# A Helical Minibinder Against a Caudovirales Tail Fibre Assembly Protein

A tryptophan on a surface loop is the landmark of this site on the Caudovirales tail fibre assembly protein from Enterobacterales. With a nearby methionine and phenylalanine, its indole ring offers a broad nonpolar surface to a three-helix, 70-residue minibinder.

Target sequence: MKHLKNLKQYTPEIPSLGLDVTYLRDENGNDWYEHQKEYSADTIKVAYDANGIICAFSHDVSMLWPFNLSVIEFSEEDTPKKLSNTGEWLFDGENIIPRQFSQTELEKQAQQDKDQLMVLATKVIAPLQDAKDLGIATEEELTKLKAWVIFRIQTNRVEVSAAPNITWPTYPNI

Starting binder: SKEELIEETYQEYLAIMEAAYEEGDLTRGEFLINSASTQRAYALAKEGLSKPEIYKILFDFQIELMKIYQ

This is the structural model for those sequences.
């Protein structure tokens, strides 16, 4: 079971991937890029923060972004079927377990997430709406605008009192 | 286009940190950026960027925004 703990930015003596790359090493001095191959192809690689909270996972370790994170691998059998990157799962030092939250904490987290999505959608929509209003929007821009307006409408309708059982709208460009 | 996706990634990270700053919870902001980054990495790879290019873009965005909002 491969485990790189507390990956932090550092400057290597020999920057094997070039000078423009941000390098990470774990608490034992193991470089992130050089040690990715030590993870099994058959496992799920799980990234967790300083509080043990799981924020990312992938079968392809090279797709993880472990800045200030730790990365450990699990077999699919040892991984919860409902694993998510939404802050609901914890690595306790041995196992992946569900986090415990009060209803008030769940609703507060959902409201914060909703607010962030509303801000993002508004920033994406504004220049597209301007282009449409001036009659200069491309067909691609109009399609993107419609998708993001629908996303913002759907996000605004989310009721945070339904936490943790919220179905968030899907990003239009993923 | 890859330029549009790079800009959208920055705007997503910025929206996360702006909301986290206003709510006084920068630890939550860092968590949400880390949670978004894998999907953004996949999307950038699909547009043809190499893994070193993706790492540079995402790290630079995250590092810069964390400095601004500390």
């Amino acid at each position: 079971m491969k485990h790189l703990k507390n990956l932090k930015q550092y400057t290597p003596e020999i920057p094997s991937l070039g000078l423009d790359v941000t390098y990470l090493r774990d608490e034992n001095g193991n470089d992130w890029y050089e040690h990715q191959k030590e993870y099994s192809a058959d496992t799920i690689k799980v990234a967790y923060d300083a509080n043990g909270i799981i924020c990312a996972f992938s079968h392809d370790v090279s797709m993880l972004w472990p800045f200030n994170l730790s990365v450990i691998e699990f077999s699919e059998e040892d991984t919860p079927k409902k694993l998510s990157n939404t802050g609901e799962w914890l690595f306790d030092g041995e196992n992946i377990i569900p986090r415990q939250f009060s209803q008030t904490e769940l609703e507060k987290q959902a409201q914060q997430d909703k607010d962030q999505l509303m801000v993002l959608a508004t920033k994406v929509i504004a220049p597209l709406q301007d282009a449409k209003d001036l009659g200069i929007a491309t067909e691609e821009e109009l399609t993107k605008l419609k998708a993001w307006v629908i996303f913002r409408i759907q996000t605004n309708r989310v009721e945070v009192s339904a936490a943790p059982n919220i179905t968030w709208p899907t990003y239009p460009n993923i | 286009s890859k330029e549009e996706l790079i800009e959208e990634t920055y705007q997503e990270y910025l929206a996360i940190m702006e909301a986290a700053y206003e709510e006084g919870d920068l630890t939550r902001g860092e968590f949400l950026i880390n949670s978004a980054s894998t999907q953004r990495a996949y999307a950038l790879a699909k547009e043809g960027l190499s893994k070193p290019e993706i790492y540079k873009i995402l790290f630079d965005f995250q590092i810069e925004l964390m400095k601004i909002y500390q």

The binder's third helix covers target Trp65 and Phe67, its second crosses the strand bearing target Cys55, and its first lies along the helix carrying target Gln116 and Lys123. Each mutant is made from the running best, initially the starting binder. All structures and effects come from computation rather than experiment.

## 1. Ala41Gly + Ile68Met

In terms of predicted binding, Ala41Gly + Ile68Met is an improvement over the starting binder. In helix 2, Ala41 grazes target Met63, while glycine lightly meets both Met63 and Trp65. Position 68, in helix 3, has no lasting target contact either way, and binder Glu23 leaves target Gln112. Removing a methyl group may let the target loop settle closer, but neither substitution is tested alone. Both are carried forward.

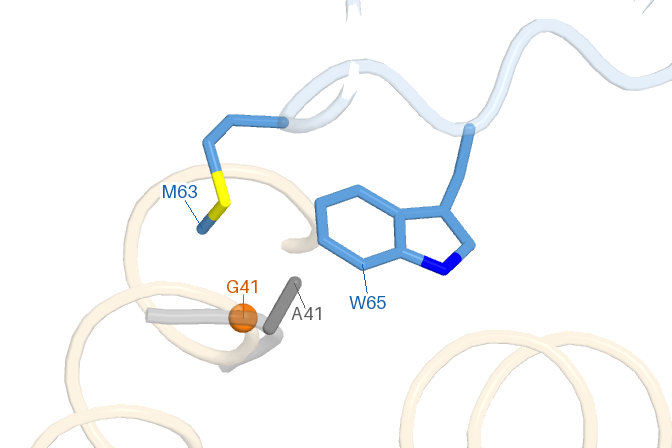
Ala41Gly beside target Met63 and Trp65, with the old side chain gray, the new one orange and target residues blue. In every panel, a dashed line is a polar contact in that particular model; the description keeps to bonds found in a majority of the models.

## 2. Ala15Phe + Asn34Met

Taken together, Ala15Phe + Asn34Met appears to disfavor modelled binding strongly. In the running best, Ala15 of helix 1 has no stable contact, while Asn34 of helix 2 rests against target Cys55 and Leu69. The mutant cannot be placed reliably, so crowding by either larger side chain is only a conjecture.

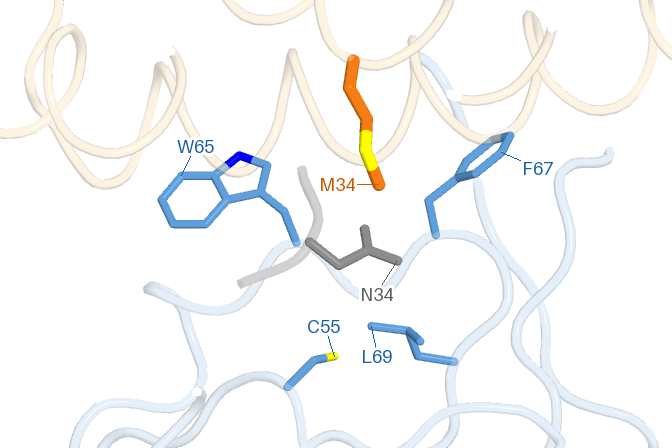
Asn34Met, superposed on the earlier pose, with target Cys55, Trp65, Phe67 and Leu69.

## 3. Phe31Tyr + Lys51Tyr

Swapping in Phe31Tyr + Lys51Tyr is expected to leave a much weaker binder. Phe31, in helix 2, nestles among target Ile53, Ile54, Cys55, Thr86 and Gly87. Lys51, in helix 3, forms a salt bridge with target Asp60 and a hydrogen bond to Ser62. No dependable complex emerges for the mutant. Burying a hydroxyl, losing the charge pair, or both could be responsible.

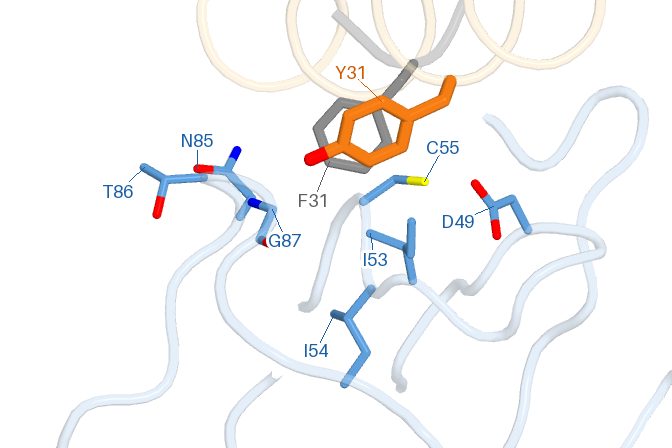
Phe31Tyr among target Ile53, Ile54, Cys55, Thr86 and Gly87.

## 4. Glu12Met + Asn34Asp

With Glu12Met + Asn34Asp, the computed complex seems far more loosely bound. Glu12, in helix 1, has no consistent partner in the running best, and the mutant's geometry is uncertain. Aspartate keeps the shape of Asn34 but would bring a charge against target Cys55 and Leu69, where shedding water may be costly. An effect of Met12 cannot be excluded.

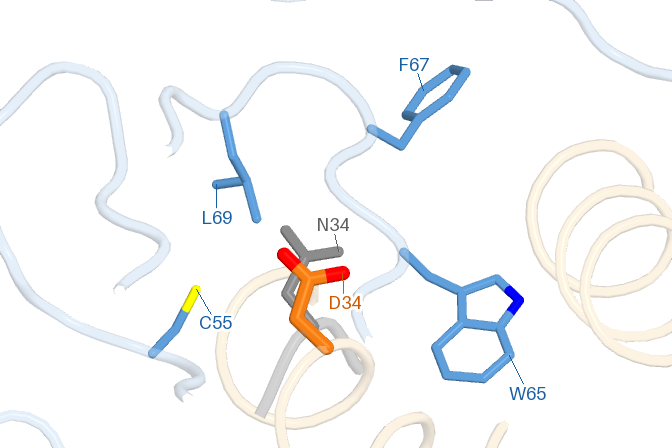
Asn34Asp, overlaid on the earlier pose, near target Cys55, Trp65, Phe67 and Leu69.

## 5. Tyr55Lys

After Tyr55Lys, predicted binding deteriorates sharply. Tyr55, in helix 3, lies against target Tyr33 and Trp65 and hydrogen-bonds to Trp32, Gln36 and the backbone of Ser62 and Leu64. The lysine mutant has no trustworthy placement. It presumably gives up this network while putting a charge into a largely aromatic recess that compensates poorly for it.

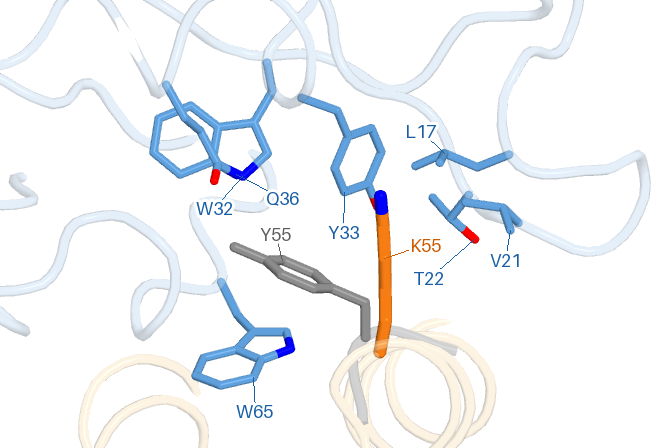
Tyr55Lys, superposed on the earlier pose, with target Trp32, Tyr33, Gln36 and Trp65.

## 6. Ala19Glu + Ser35Glu

The Ala19Glu + Ser35Glu mutant is predicted to bind much less avidly than the running best. Position 19, in helix 1, makes no persistent contact in either form. Ser35, in helix 2, hydrogen-bonds to the side chain and backbone of target Asn85. Glutamate keeps the bond made by its own backbone, but otherwise leans on Asn85 and reaches to the backbone of target Thr86. This loop may prefer a short polar partner, although either added charge could contribute.

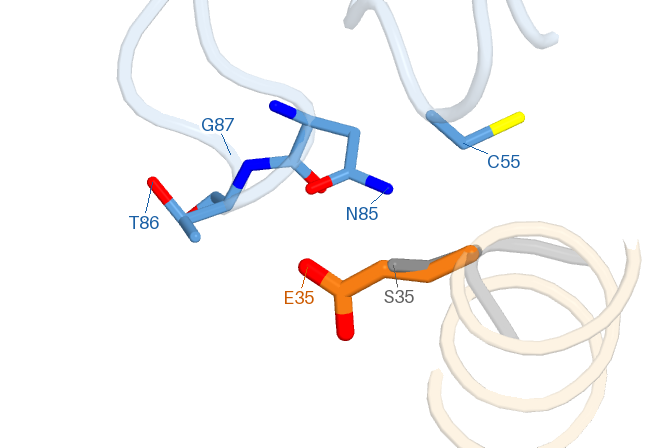
Ser35Glu beside target Cys55, Asn85, Thr86 and Gly87.

## 7. Leu14Glu

In terms of computed binding, Leu14Glu is an advance on the running best. Neither side chain steadily engages the target from this helix 1 position, and binder Ser37 loses its contact with target Trp65, so the contacts do not explain the gain. Glutamate may suit an exposed position near the positive charge of target Lys123. The substitution is kept.

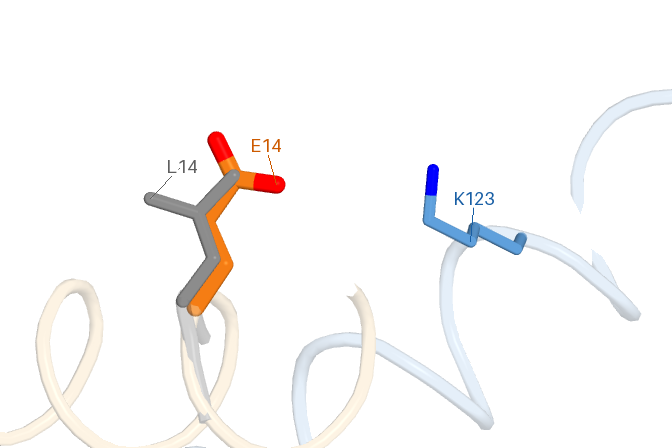
Leu14Glu with target Lys123.

## 8. Ile54Val + Ile63Val

As a pair, Ile54Val + Ile63Val appears to disfavor binding in the model. In helix 3, Ile54 touches target Trp65 and Ile63 touches target Phe67. Each valine is one carbon smaller, and neither maintains the contact, suggesting that nonpolar reach toward these rings matters at one or both positions.

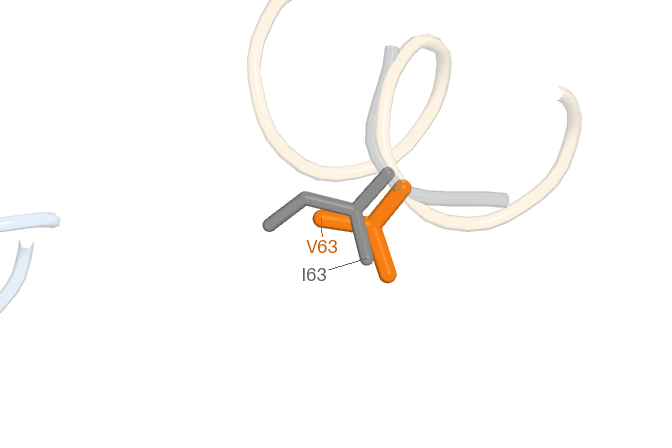
Ile63Val, with the old binder overlaid on the new pose and no target residue near enough to draw.

## 9. Gly41Pro + Ile63Lys

Introducing Gly41Pro + Ile63Lys is expected to weaken the binder greatly. Beforehand, Gly41 brushes target Met63 and Trp65 and Ile63 rests on target Phe67; afterward, the arrangement is unresolved. Proline may distort helix 2, and lysine may serve poorly in a nonpolar contact, but their effects cannot be separated.

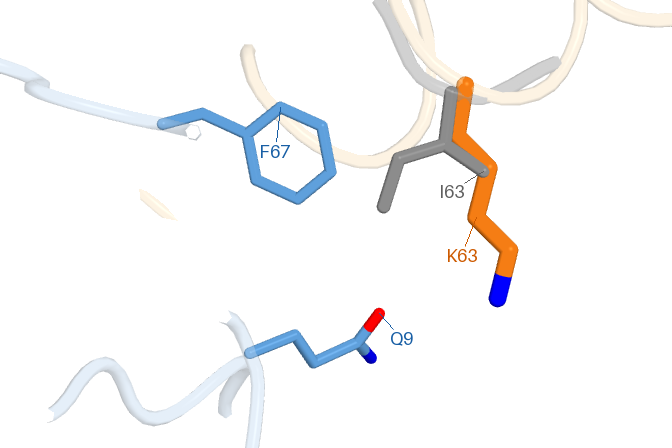
Ile63Lys, superposed on the earlier pose, with target Gln9 and Phe67.

## 10. Pro52Phe + Tyr55Asn

With Pro52Phe + Tyr55Asn, the modelled complex seems more tightly bound. In helix 3, Pro52 just reaches target Val21, while phenylalanine skims both Leu17 and Val21. Asn55 stays against target Trp65 but gives up the tyrosine's hydrogen bonds and its packing with Trp32 and Tyr33.

These contacts do not readily explain a gain. They do suggest that the tyrosine network is dispensable, at least alongside Phe52, and that the earlier trouble with lysine may lie in its charge or length. Both substitutions join the running best, with neither separately credited.

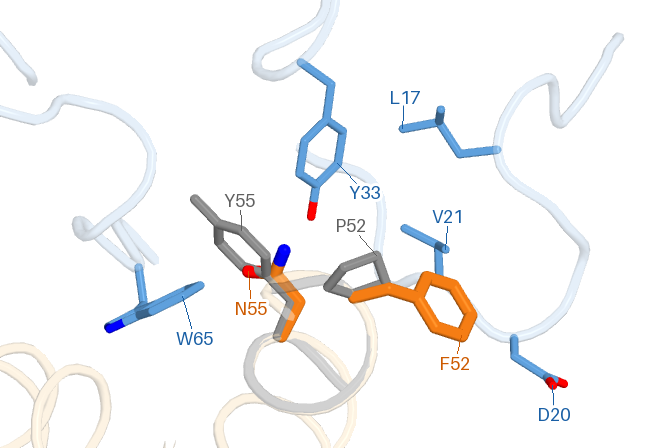
Tyr55Asn and Pro52Phe, with the old binder overlaid on the new pose, near target Leu17, Val21, Tyr33 and Trp65.

## 11. Phe52Pro + Gln62Arg

Following Phe52Pro + Gln62Arg, computed binding deteriorates markedly. Restoring proline removes the light contacts with target Leu17 and Val21, while Arg62, in helix 3, lies on target Phe67 as glutamine does. Elsewhere, binder Thr38 gains contact with target Met63, but binder Glu30 and Lys51 lose their polar links to target Asn68 and Asp60, respectively. Either substitution could cause this wider disturbance.

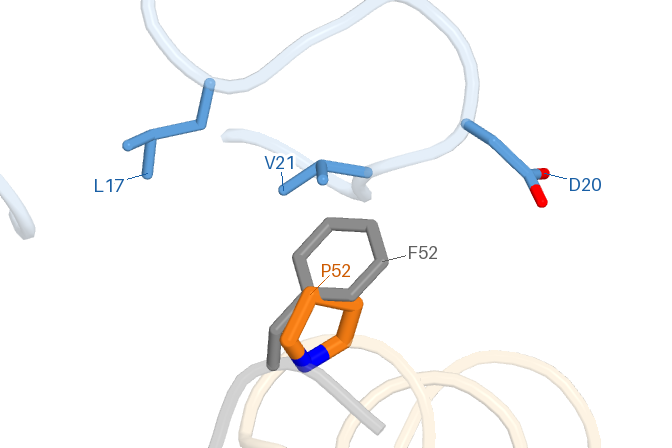
Phe52Pro beside target Leu17, Asp20 and Val21.

## 12. Glu22Lys + Ser37Phe

The Glu22Lys + Ser37Phe mutant is expected to bind far less avidly than the running best. In helix 1, Glu22 has no regular partner, whereas lysine grazes target Asp115, which binder Ala19 now also meets. In helix 2, both Ser37 and Phe37 contact target Trp65. No lost contact accounts for the decline; the bulky ring may fit awkwardly against the indole.

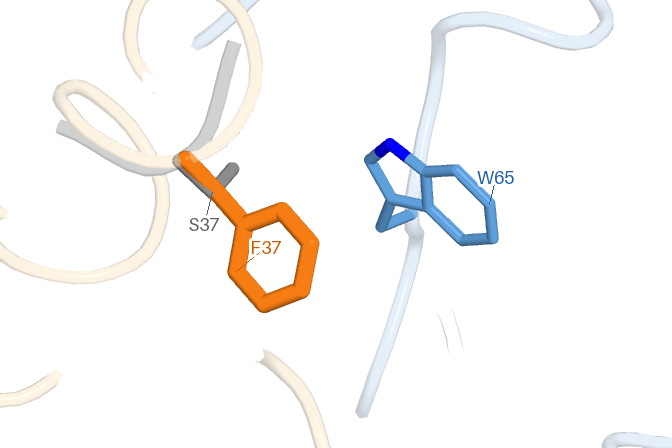
Ser37Phe with target Trp65.

## 13. Phe59His + Gln62Arg

For predicted binding, Phe59His + Gln62Arg is a long step backward from the running best. Phe59, in helix 3, sits among target Thr22, Leu24, Trp65 and Phe67, and binder Gln62 also meets Phe67. The mutant yields no credible pose. A smaller, more polar ring may suit this patch poorly, but Arg62, shared with mutant 11, is also suspect.

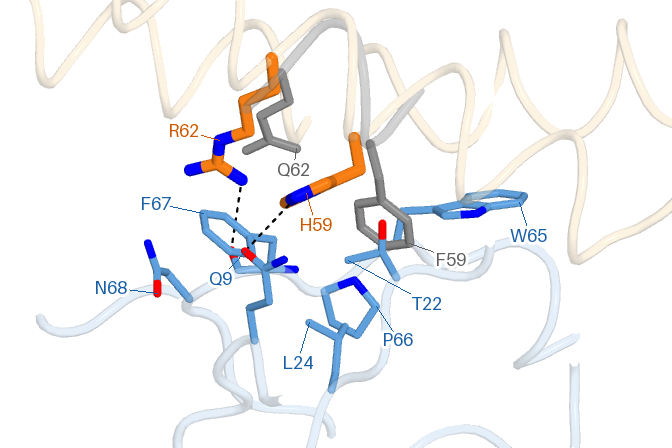
Phe59His and Gln62Arg near target Thr22, Leu24, Trp65 and Phe67.

## 14. Gln62Arg

Taken on its own, Gln62Arg appears to disfavor computed binding strongly. Both side chains rest on target Phe67, so the contacts leave the cause open, with added length and charge as candidates. This substitution could suffice to explain mutants 11 and 13, which therefore say little about positions 52 and 59.

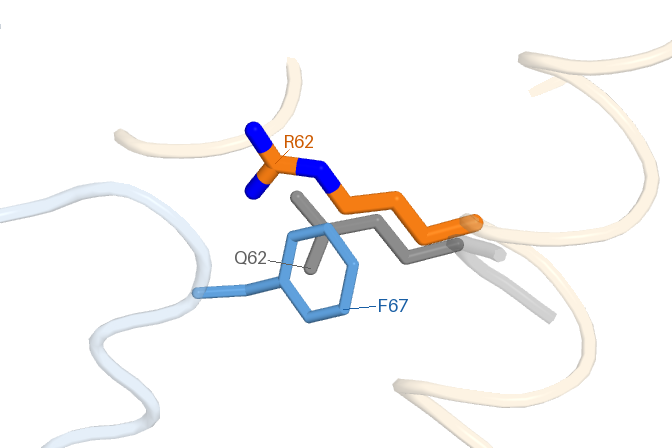
Gln62Arg with target Phe67.

## 15. Gly41Lys + Gln62Arg

Swapping in Gly41Lys + Gln62Arg is predicted to give a far weaker binder. In the running best, Gly41 lies close to target Met63 and Trp65, and Gln62 against target Phe67; the new contacts cannot be assigned with confidence. Lysine may crowd the loop, but Arg62 is already damaging alone.

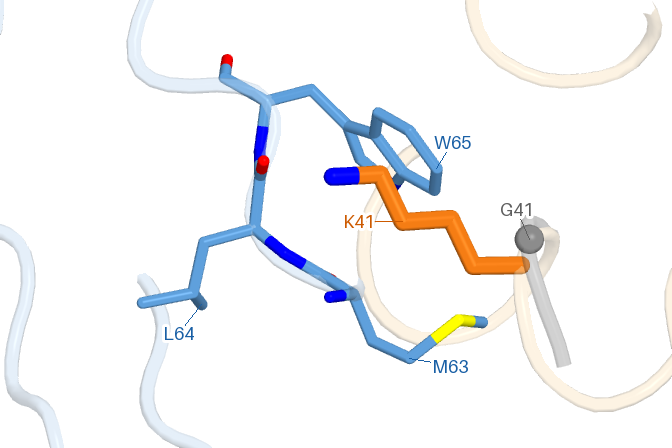
Gly41Lys, superposed on the earlier pose, with target Met63, Leu64 and Trp65.

## 16. Ser37Phe + Phe59His

With Ser37Phe + Phe59His, the predicted complex seems much more loosely bound. Phe37 retains the serine's contact with target Trp65. His59 keeps target Thr22, Trp65 and Phe67 and adds a hydrogen bond to Trp65, but loses Leu24. The binder shifts, breaking hydrogen bonds from its Glu30, Thr38 and Tyr42 to target Asn68, the Met63 backbone and Ser58, respectively. The new bond apparently cannot offset these losses, which either substitution might cause.

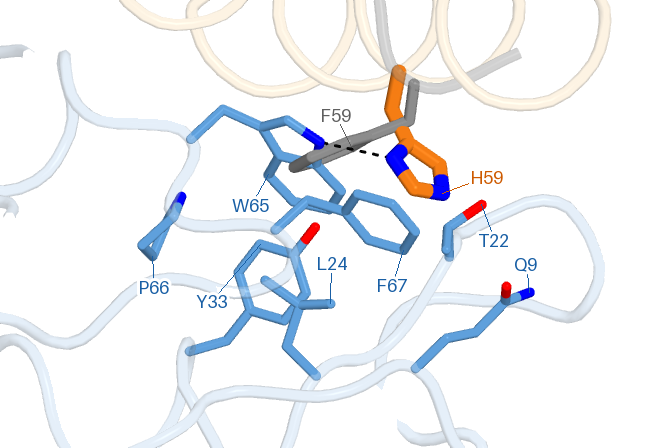
Phe59His among target Thr22, Leu24, Trp65 and Phe67.

## What the target asks of a binder

The overall best is mutant 10, which carries Leu14Glu + Ala41Gly + Pro52Phe + Tyr55Asn + Ile68Met. Its interface is confidently modelled, and its predicted binding is far better than that of the starting binder.

Final binder: SKEELIEETYQEYEAIMEAAYEEGDLTRGEFLINSASTQRGYALAKEGLSKFEINKILFDFQIELMKMYQ

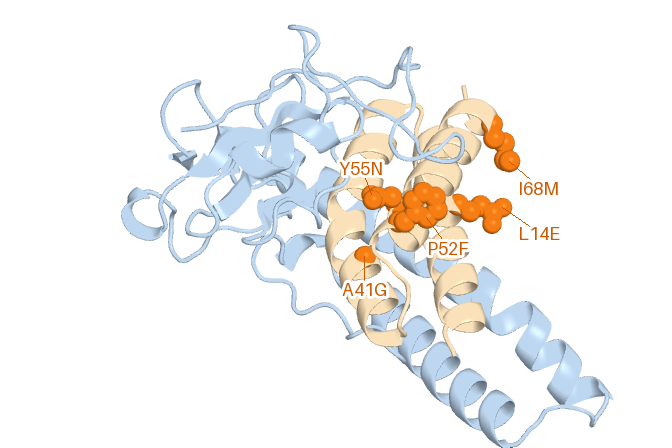
The final complex, with the target pale blue, the binder pale orange and side chains that differ from the start as orange spheres.

The predictions favor nonpolar cover for target Trp65 and Phe67, supplied by binder Ile54, Leu58, Phe59, Ile63 and Met66, with neutral side chains at positions 55 and 62. On helix 2, they favor Phe31 against target Ile53 and Cys55, compact polar residues at 34, 35 and 37, and glycine at 41, although this evidence comes from paired substitutions.

Complementary charges surround this core in the final model. Binder Lys51 pairs with target Asp60, and binder Arg28 with target Asp113. Binder Glu14 and Glu18 both pair with target Lys123, though the Glu14 bridge is not evident when that substitution first appears.

The clearest things to avoid are lysine at binder position 55 and arginine at 62, each sharply unfavorable alone. With less certainty, the predictions discourage shortening the isoleucines at 54 and 63, or adding bulk or charge where helix 2 meets the target.